# Reading a Binder Interface, One Substitution at a Time

The target is a DUF2442 domain-containing protein from Geobacteraceae, possibly one domain of a longer chain. The binder is a 94-residue minibinder.

Target sequence: MYWDVISATVTNHLEFSVTFADGLSGRVKLLPTHLHGVFAPLGDPDMFNRLQVSDGFVSWPGNIDLAPDAMYEAIRRDGEWLLD

Starting binder sequence: QIIILEFPGPLKDFSDKIEKYAKKILKKYGLSDIKIKRKYNDDGDTSYSKKIKEQLLDRILYKFLKQLKKNGAAEEKAIKIFLELKKQVYKDLQ

This is the structural model for those sequences.
């Protein structure tokens, strides 16, 4: 799918850049207010830095992931995705 | 053939509706053989913004798509089912 993530790179704590299969790219930033439930472990920089891409989506250890179609739409619309 | 819908605490109250739509749409596309099972993850957090709830919902819907493909649905049909479910769920979220 055009919304498949092909690369992602940590650029700062709670922040990474992403490129999609169709060449769209942008920034994703997790605000501290987003660090609840399944996402709470990402507040640890050692955990956040384990960001990886598999099967077209970004993930971290512990079954932590983000939906690539939603990420794509936010970046296409706004140039970035701020998760608050 | 089983699809697991895993609901975090903030979406517990929406789980019946999502399961109902998913079953209806699967039946429409001739996939009634696929059973839907619900699982709940209680994270103890009750204070979620609309944006956080939408992100959690998008995650559920995307995992539903992945499981459709894993259960042998052709990719084009799986994507069509996914987009239809997403539209229904977001319509009710409004």
């Amino acid at each position: 799918m055009y919304w498949d993530v092909i690369s992602a790179t940590v650029t700062n704590h709670l922040e990474f850049s992403v490129t999609f299969a169709d060449g769209l790219s942008g920034r994703v930033k997790l605000l501290p207010t987003h660090l609840h439930g399944v996402f709470a472990p990402l507040g640890d920089p050692d955990m956040f830095n384990r960001l990886q891409v598999s099967d077209g989506f970004v993930s971290w250890p512990g079954n932590i992931d983000l939906a690539p179609d939603a990420m794509y739409e936010a970046i296409r619309r706004d140039g970035e995705w701020l998760l608050d | 053939q089983i699809i697991i819908l895993e609901f975090p605490g903030p979406l517990k109250d929406f789980s019946d509706k999502i399961e109902k739509y998913a079953k209806k749409i699967l039946k429409k596309y001739g996939l009634s053989d696929i059973k839907i099972k619900r699982k709940y993850n209680d994270d103890g957090d009750t204070s979620y913004s609309k944006k956080i709830k939408e992100q959690l919902l998008d995650r559920i819907l995307y995992k539903f798509l992945k499981q459709l493909k894993k259960n042998g649905a052709a990719e084009e049909k799986a994507i069509k089912i996914f987009l239809e479910l997403k539209k229904q769920v977001y319509k009710d979220l409004q």

The site on the target combines a greasy surface with acidic edges. Phe57, Trp81, Leu82 and Leu83 lie in strands, His34, Phe39, Pro68, Asp69 and Ala70 in helices, and Met1, Trp3, His36, Gly37, Asp65 and Asp84 in loops. The binder covers it mainly with helix 2, helped by helix 3 and the loop before helix 2.

Everything here, structures and outcomes alike, comes from a structure prediction model; nobody has measured binding. Each step tests one or two substitutions on the incumbent, the best design so far, which at first is the starting binder.

## Step 1: Tyr62Lys

Following Tyr62Lys, this binder is predicted to bind the target more weakly, so the incumbent stays. Position 62 is in binder helix 2, where Tyr62 rests against the target's Phe57, Ala67 and Pro68. The model cannot place Lys62 with confidence. A likely reason is that a flexible, charged chain replaces an aromatic ring on a largely nonpolar patch.

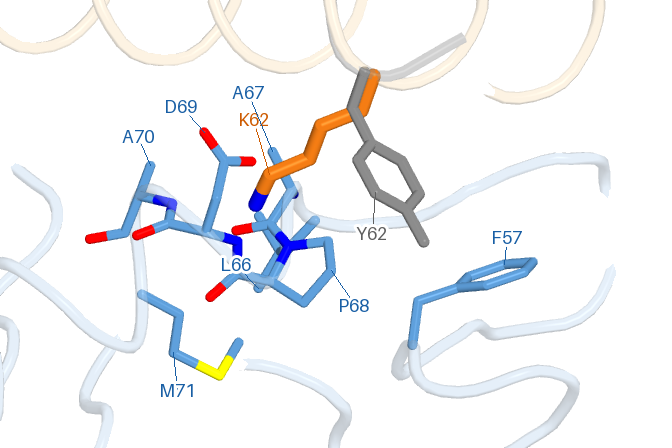
Tyr62Lys laid onto the earlier design's pose, with the old side chain gray, the new one orange and target residues, including Phe57, Ala67 and Pro68, blue. In every panel, a dashed line is a polar contact in that particular model; the text goes by what most predictions agree on, which may be fewer bonds.

## Step 2: Lys66Leu + Lys86Gln

The binder bearing Lys66Leu + Lys86Gln is predicted to engage the target far less tightly than the incumbent does, and it is set aside. In helix 2, Lys66 lies against the target's Phe57; in helix 3, Lys86 forms a salt bridge with the target's Asp69. Neither replacement is confidently placed. Both substitutions remove a positive charge near an acidic surface, which may explain the loss, but the pair does not show which matters more.

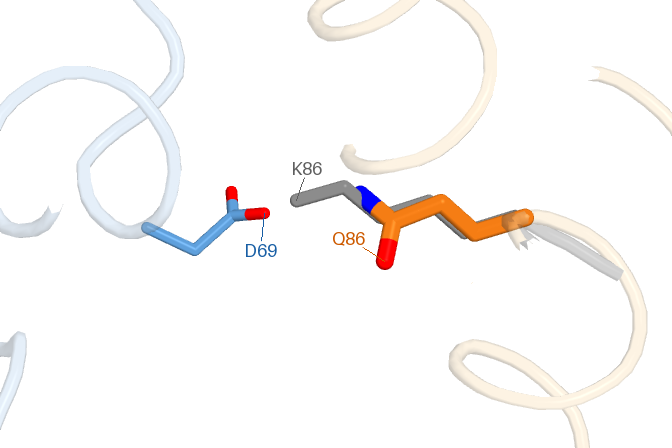
Lys86Gln laid onto the earlier design's pose, beside the target's Asp69.

## Step 3: Ile79Ala

Variant Ile79Ala behaves, in the model, as a binder roughly equivalent to the incumbent, which is kept. Ile79, in helix 3, touches the target's Met1, and the smaller Ala79 still does. Nearby, the binder's Glu75 gains packing against Met1 and a hydrogen bond to its backbone. These gains may offset the lost bulk.

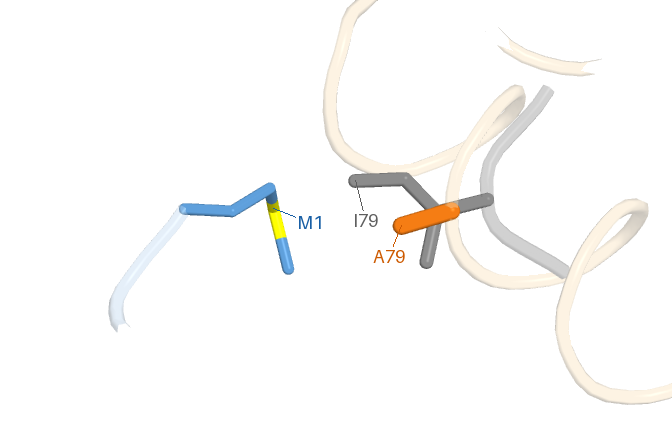
Ile79Ala beside the target's Met1.

## Step 4: Tyr62His

The computed interface of Tyr62His against the target is likely about equal to that of the incumbent, which remains in place. His62 keeps all three of the tyrosine's contacts, with the target's Phe57, Ala67 and Pro68. Histidine is smaller but also aromatic, so a flat ring may be what this patch favors.

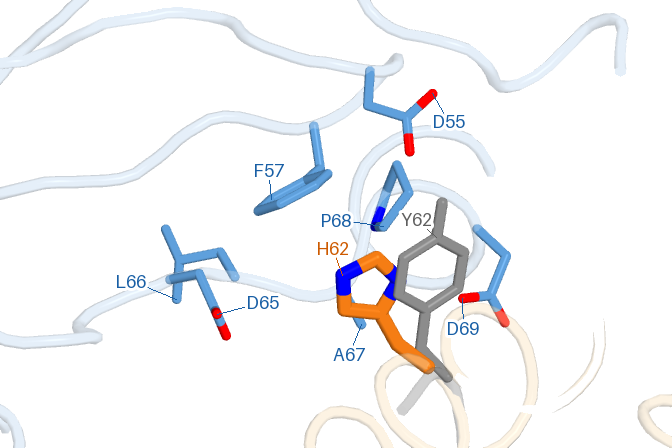
Tyr62His among target residues including Phe57, Ala67 and Pro68.

## Step 5: Lys51Met + Arg59His

With Lys51Met + Arg59His in place, the binder is predicted to underperform the incumbent, which stands. Both positions are in helix 2. Lys51 forms a salt bridge with the target's Asp84. Arg59 does more: it pairs with Asp65, packs on Val38 and Asp65, and hydrogen-bonds to the backbone of Asn63 and Asp65. Neither new side chain settles into a confident position. Methionine has no charge to offer Asp84, and histidine is shorter than arginine and often neutral; either change could contribute.

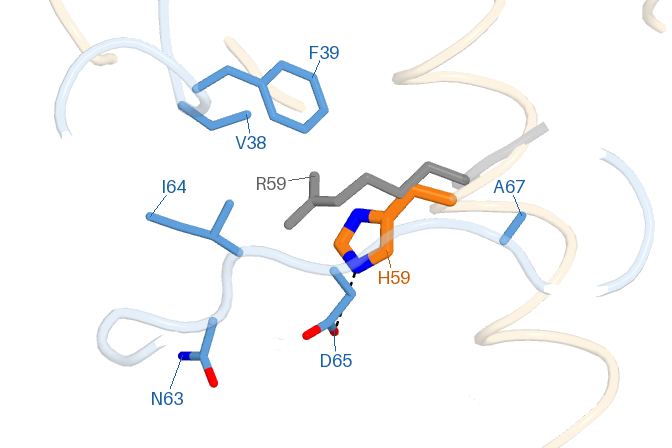
Arg59His beside target residues including Val38, Asn63 and Asp65.

## Step 6: Arg59Lys + Glu75Ser

Following Arg59Lys + Glu75Ser, this binder is predicted to bind the target more weakly, so neither substitution is kept. Lys59 retains the positive charge of Arg59, yet the model does not place it reliably against the target's Val38, Asn63 and Asp65. Lysine has fewer hydrogen-bonding groups than arginine, which may matter at a position with so many polar contacts. Glu75, in helix 3, makes only marginal contact with Met1, and Ser75 is not confidently placed either. The two effects remain unseparated.

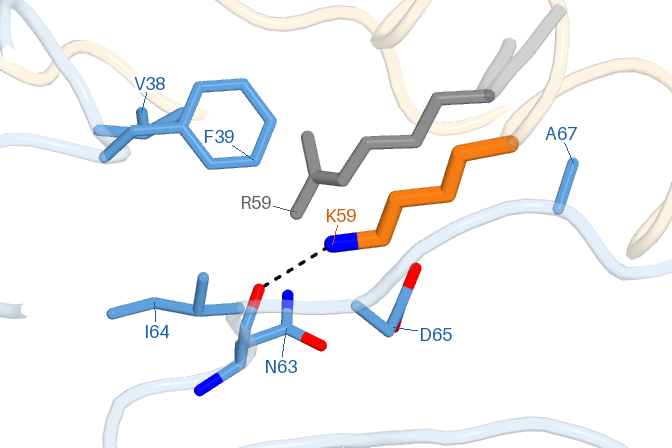
Arg59Lys beside target residues including Val38, Asn63 and Asp65.

## Step 7: Asp45Val

The binder bearing Asp45Val is predicted to engage the target more tightly than the incumbent does, and it becomes the new incumbent. Position 45 is in the loop before helix 2. Both Asp45 and Val45 pack against the target's His36, while the binder's Tyr48 adds a contact with Gly37. A compact, nonpolar side chain may simply suit this packing spot better than a charged one.

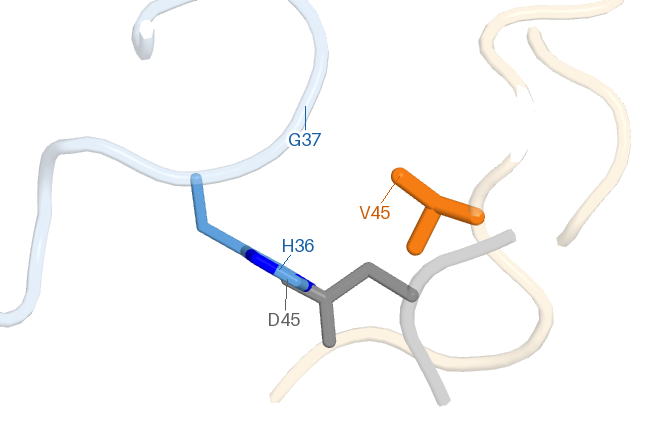
Asp45Val beside the target's His36 and Gly37.

## Step 8: Glu6Thr + Tyr48Met

Variant Glu6Thr + Tyr48Met behaves, by prediction, as a compromised binder, and the incumbent carrying Val45 remains. Residue 6, in strand 1, has no steady target contact before or after. In the loop, Tyr48 packs on the target's His36 and Gly37; Met48 keeps only His36. Contacts from Val45 to His36, Ile52 to His34 and Gln55 to Phe39 also disappear. Losing the broad aromatic ring at 48 may loosen this edge, although Glu6Thr cannot be excluded as a contributor.

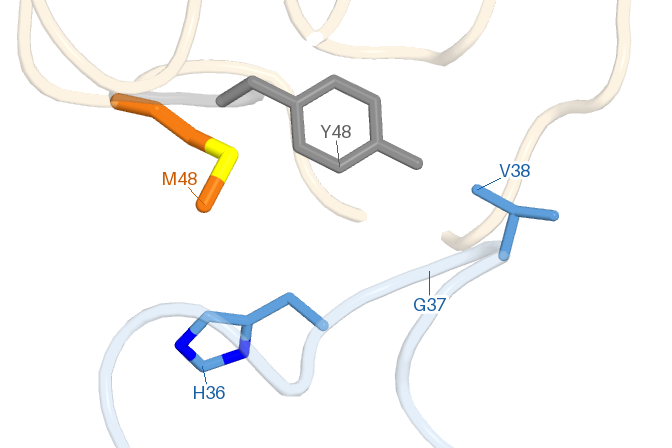
Tyr48Met beside the target's His36, Gly37 and Val38.

## Step 9: Lys66Arg

The computed interface of Lys66Arg against the target is likely better than that of the incumbent, so Arg66 joins Val45 in the new one. In the preceding incumbent, Lys66 pairs with the target's Asp55 and hydrogen-bonds to its backbone. Arg66 instead forms a salt bridge with Asp65 and packs on Phe57. Arginine's larger charged group can serve both an acid and a ring, a plausible reason for the gain. Neighbors shift as well: Ile52 and Gln55 exchange His34 for Asp84 and Leu83 respectively, Lys63 gains a hydrogen bond to Asn63, and Tyr48 loses Gly37.

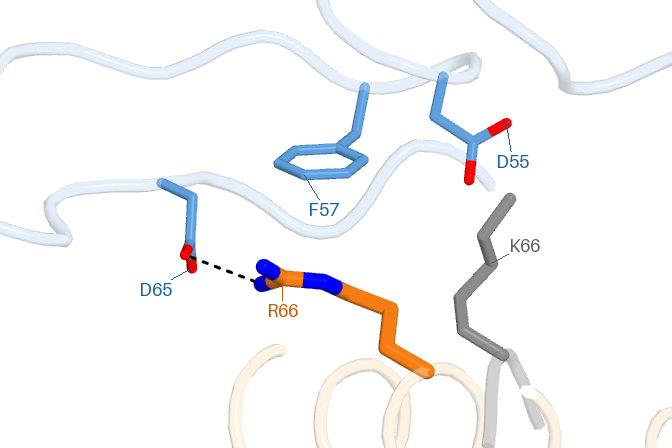
Lys66Arg beside the target's Asp55, Phe57 and Asp65.

## Step 10: Lys63Arg

With Lys63Arg in place, the binder is predicted to outbind the incumbent, and Arg63 is carried forward with Val45 and Arg66. Lys63, in helix 2, already forms a salt bridge with the target's Asp65 and a hydrogen bond with Asn63. Arg63 keeps both and adds packing on Asp65, as does the binder's Arg59. The larger charged group of arginine probably covers the acid more fully.

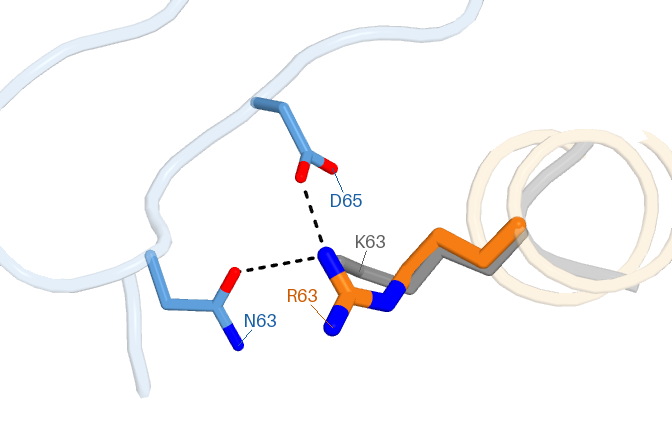
Lys63Arg beside the target's Asn63 and Asp65.

## Step 11: Thr46Gly

Following Thr46Gly, this binder is predicted to bind the target about as strongly as before, and the incumbent is unchanged. Position 46 lies in the loop, and neither threonine nor glycine makes a steady contact with the target. With no interaction to lose, a flat result is unsurprising.

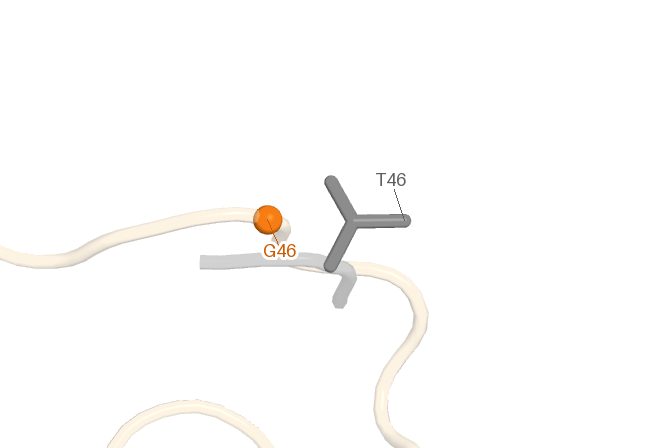
Thr46Gly, with no target residue close enough to be drawn.

## Step 12: Tyr62Lys

The binder bearing Tyr62Lys, now tested alongside Val45, Arg63 and Arg66, is predicted to engage the target far less tightly than the incumbent does, and Tyr62 stays. Here Lys62 is placed: it touches the target's Phe57, Ala67 and Pro68 and even gains a salt bridge with Asp65. Elsewhere, Gln55 loses its hydrogen bond to the backbone of Leu82, and Arg59 loses Phe39. The contact list alone does not account for so large a drop, but the missing aromatic ring is a reasonable suspect.

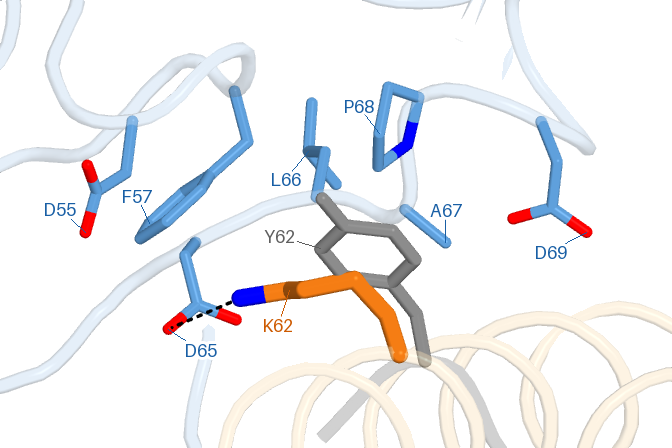
Tyr62Lys among target residues including Phe57, Asp65, Ala67 and Pro68.

## Step 13: Arg59Trp + Ile79Gln

Variant Arg59Trp + Ile79Gln behaves, in the model, as a compromised binder, and it is not adopted. Trp59 still packs on the target's Val38 and Phe39 and hydrogen-bonds to Asp65, but the salt bridge to Asp65 and the hydrogen bond to the backbone of Asn63 are gone. Gln79 continues to touch Met1. Tryptophan's lack of charge beside Asp65 is a likely cause, though the glutamine may share in the loss.

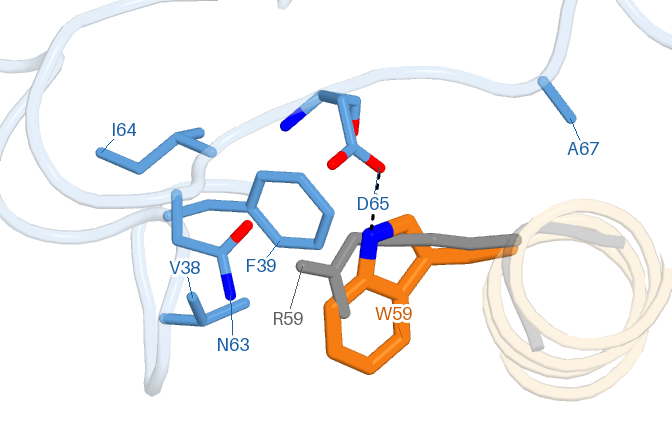
Arg59Trp beside target residues including Val38, Phe39, Asn63 and Asp65.

## Step 14: Gln55Ala + Arg59His

The computed interface of Gln55Ala + Arg59His against the target is likely worse than that of the incumbent, which holds. Gln55, in helix 2, packs on the target's Leu83 and hydrogen-bonds to the backbone of Leu82; Ala55 only grazes His34 and Phe39. His59 keeps Val38 and hydrogen bonds to Asp65 but loses the salt bridge there. Alanine cannot hydrogen-bond through its side chain, so both positions give up polar contacts, and their shares cannot be told apart.

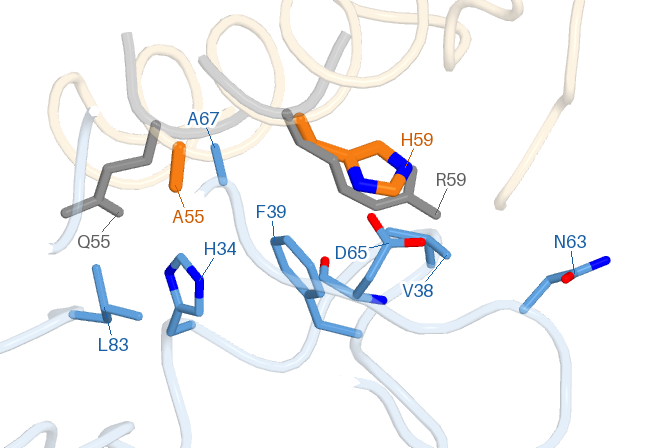
Gln55Ala and Arg59His beside target residues including His34, Val38, Asp65 and Leu83.

## Step 15: Gly44Pro + Ile52Leu

With Gly44Pro + Ile52Leu in place, the binder is predicted to outbind the incumbent, so both substitutions are carried forward. In the loop, Gly44 has no steady target contact, and Pro44 only brushes Gly37. In helix 2, Ile52 packs on Asp84, whereas Leu52 lightly meets His34 and His36. Lys51 also stops packing on Asp84. These contacts do not explain the gain; proline may stiffen the loop, but nothing here separates the two substitutions.

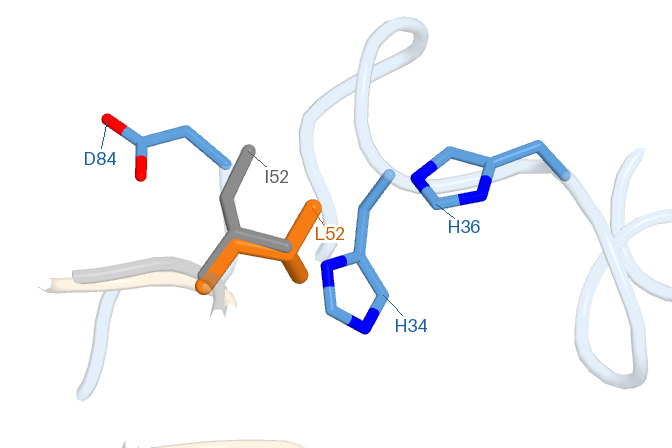
Ile52Leu beside the target's His34, His36 and Asp84.

## Step 16: Leu26Ala

Following Leu26Ala, this binder is predicted to bind the target about as strongly as before, and the incumbent is retained. Leu26 sits in helix 1 without a steady target contact, and Ala26 has none either. The trimmed side chain therefore takes nothing evident from the interface.

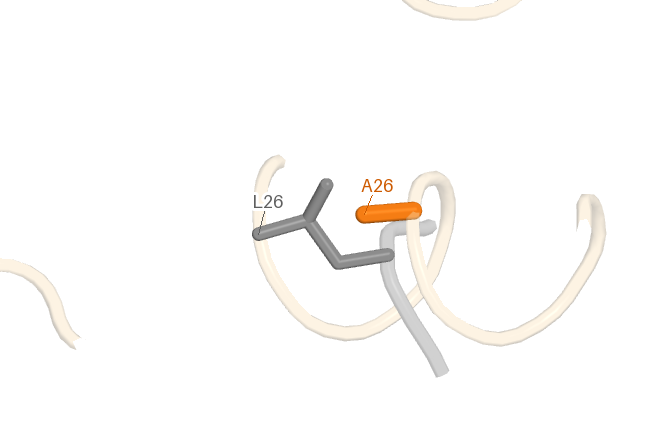
Leu26Ala, with no target residue close enough to be drawn.

## The final design

The best design is the one from Step 15, carrying Gly44Pro, Asp45Val, Ile52Leu, Lys63Arg and Lys66Arg. It is predicted to bind far more strongly than the starting binder, and its modelled interface is confident.

Final binder sequence: QIIILEFPGPLKDFSDKIEKYAKKILKKYGLSDIKIKRKYNDDPVTSYSKKLKEQLLDRILYRFLRQLKKNGAAEEKAIKIFLELKKQVYKDLQ

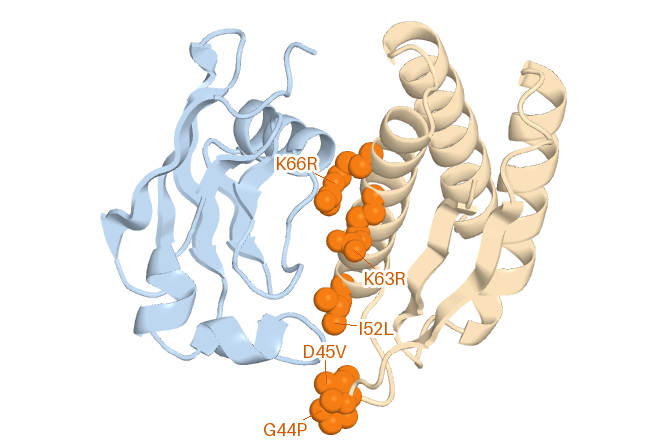
The whole final complex, with the target pale blue, the binder pale orange and the side chains that differ from the start shown as orange spheres.

## What this target wants from a binder

The predictions favor a helix that sets arginines around the target's Asp65 and an aromatic ring beside them. Arginine improves on lysine at 63 and at 66, each tested alone. At 59, lysine, histidine and tryptophan all accompany weaker predictions, but always with a second substitution, so the case for arginine there is strong rather than proven.

Position 62 needs a ring against Phe57, Ala67 and Pro68: histidine roughly matches tyrosine, while lysine fails in both backgrounds. In the loop, a small nonpolar residue at 45 suits His36, and an aromatic at 48 seems preferable, though that test was paired. Lysines at 51 and 86 face Asp84 and Asp69, and glutamine at 55 reaches the strand at Leu83; paired tests suggest keeping all three.

Position 79 tolerates alanine, and 26 and 46 appear free to vary. What to avoid is stripping positive charge from the acidic edges, or putting a flexible charged chain where the ring at 62 belongs.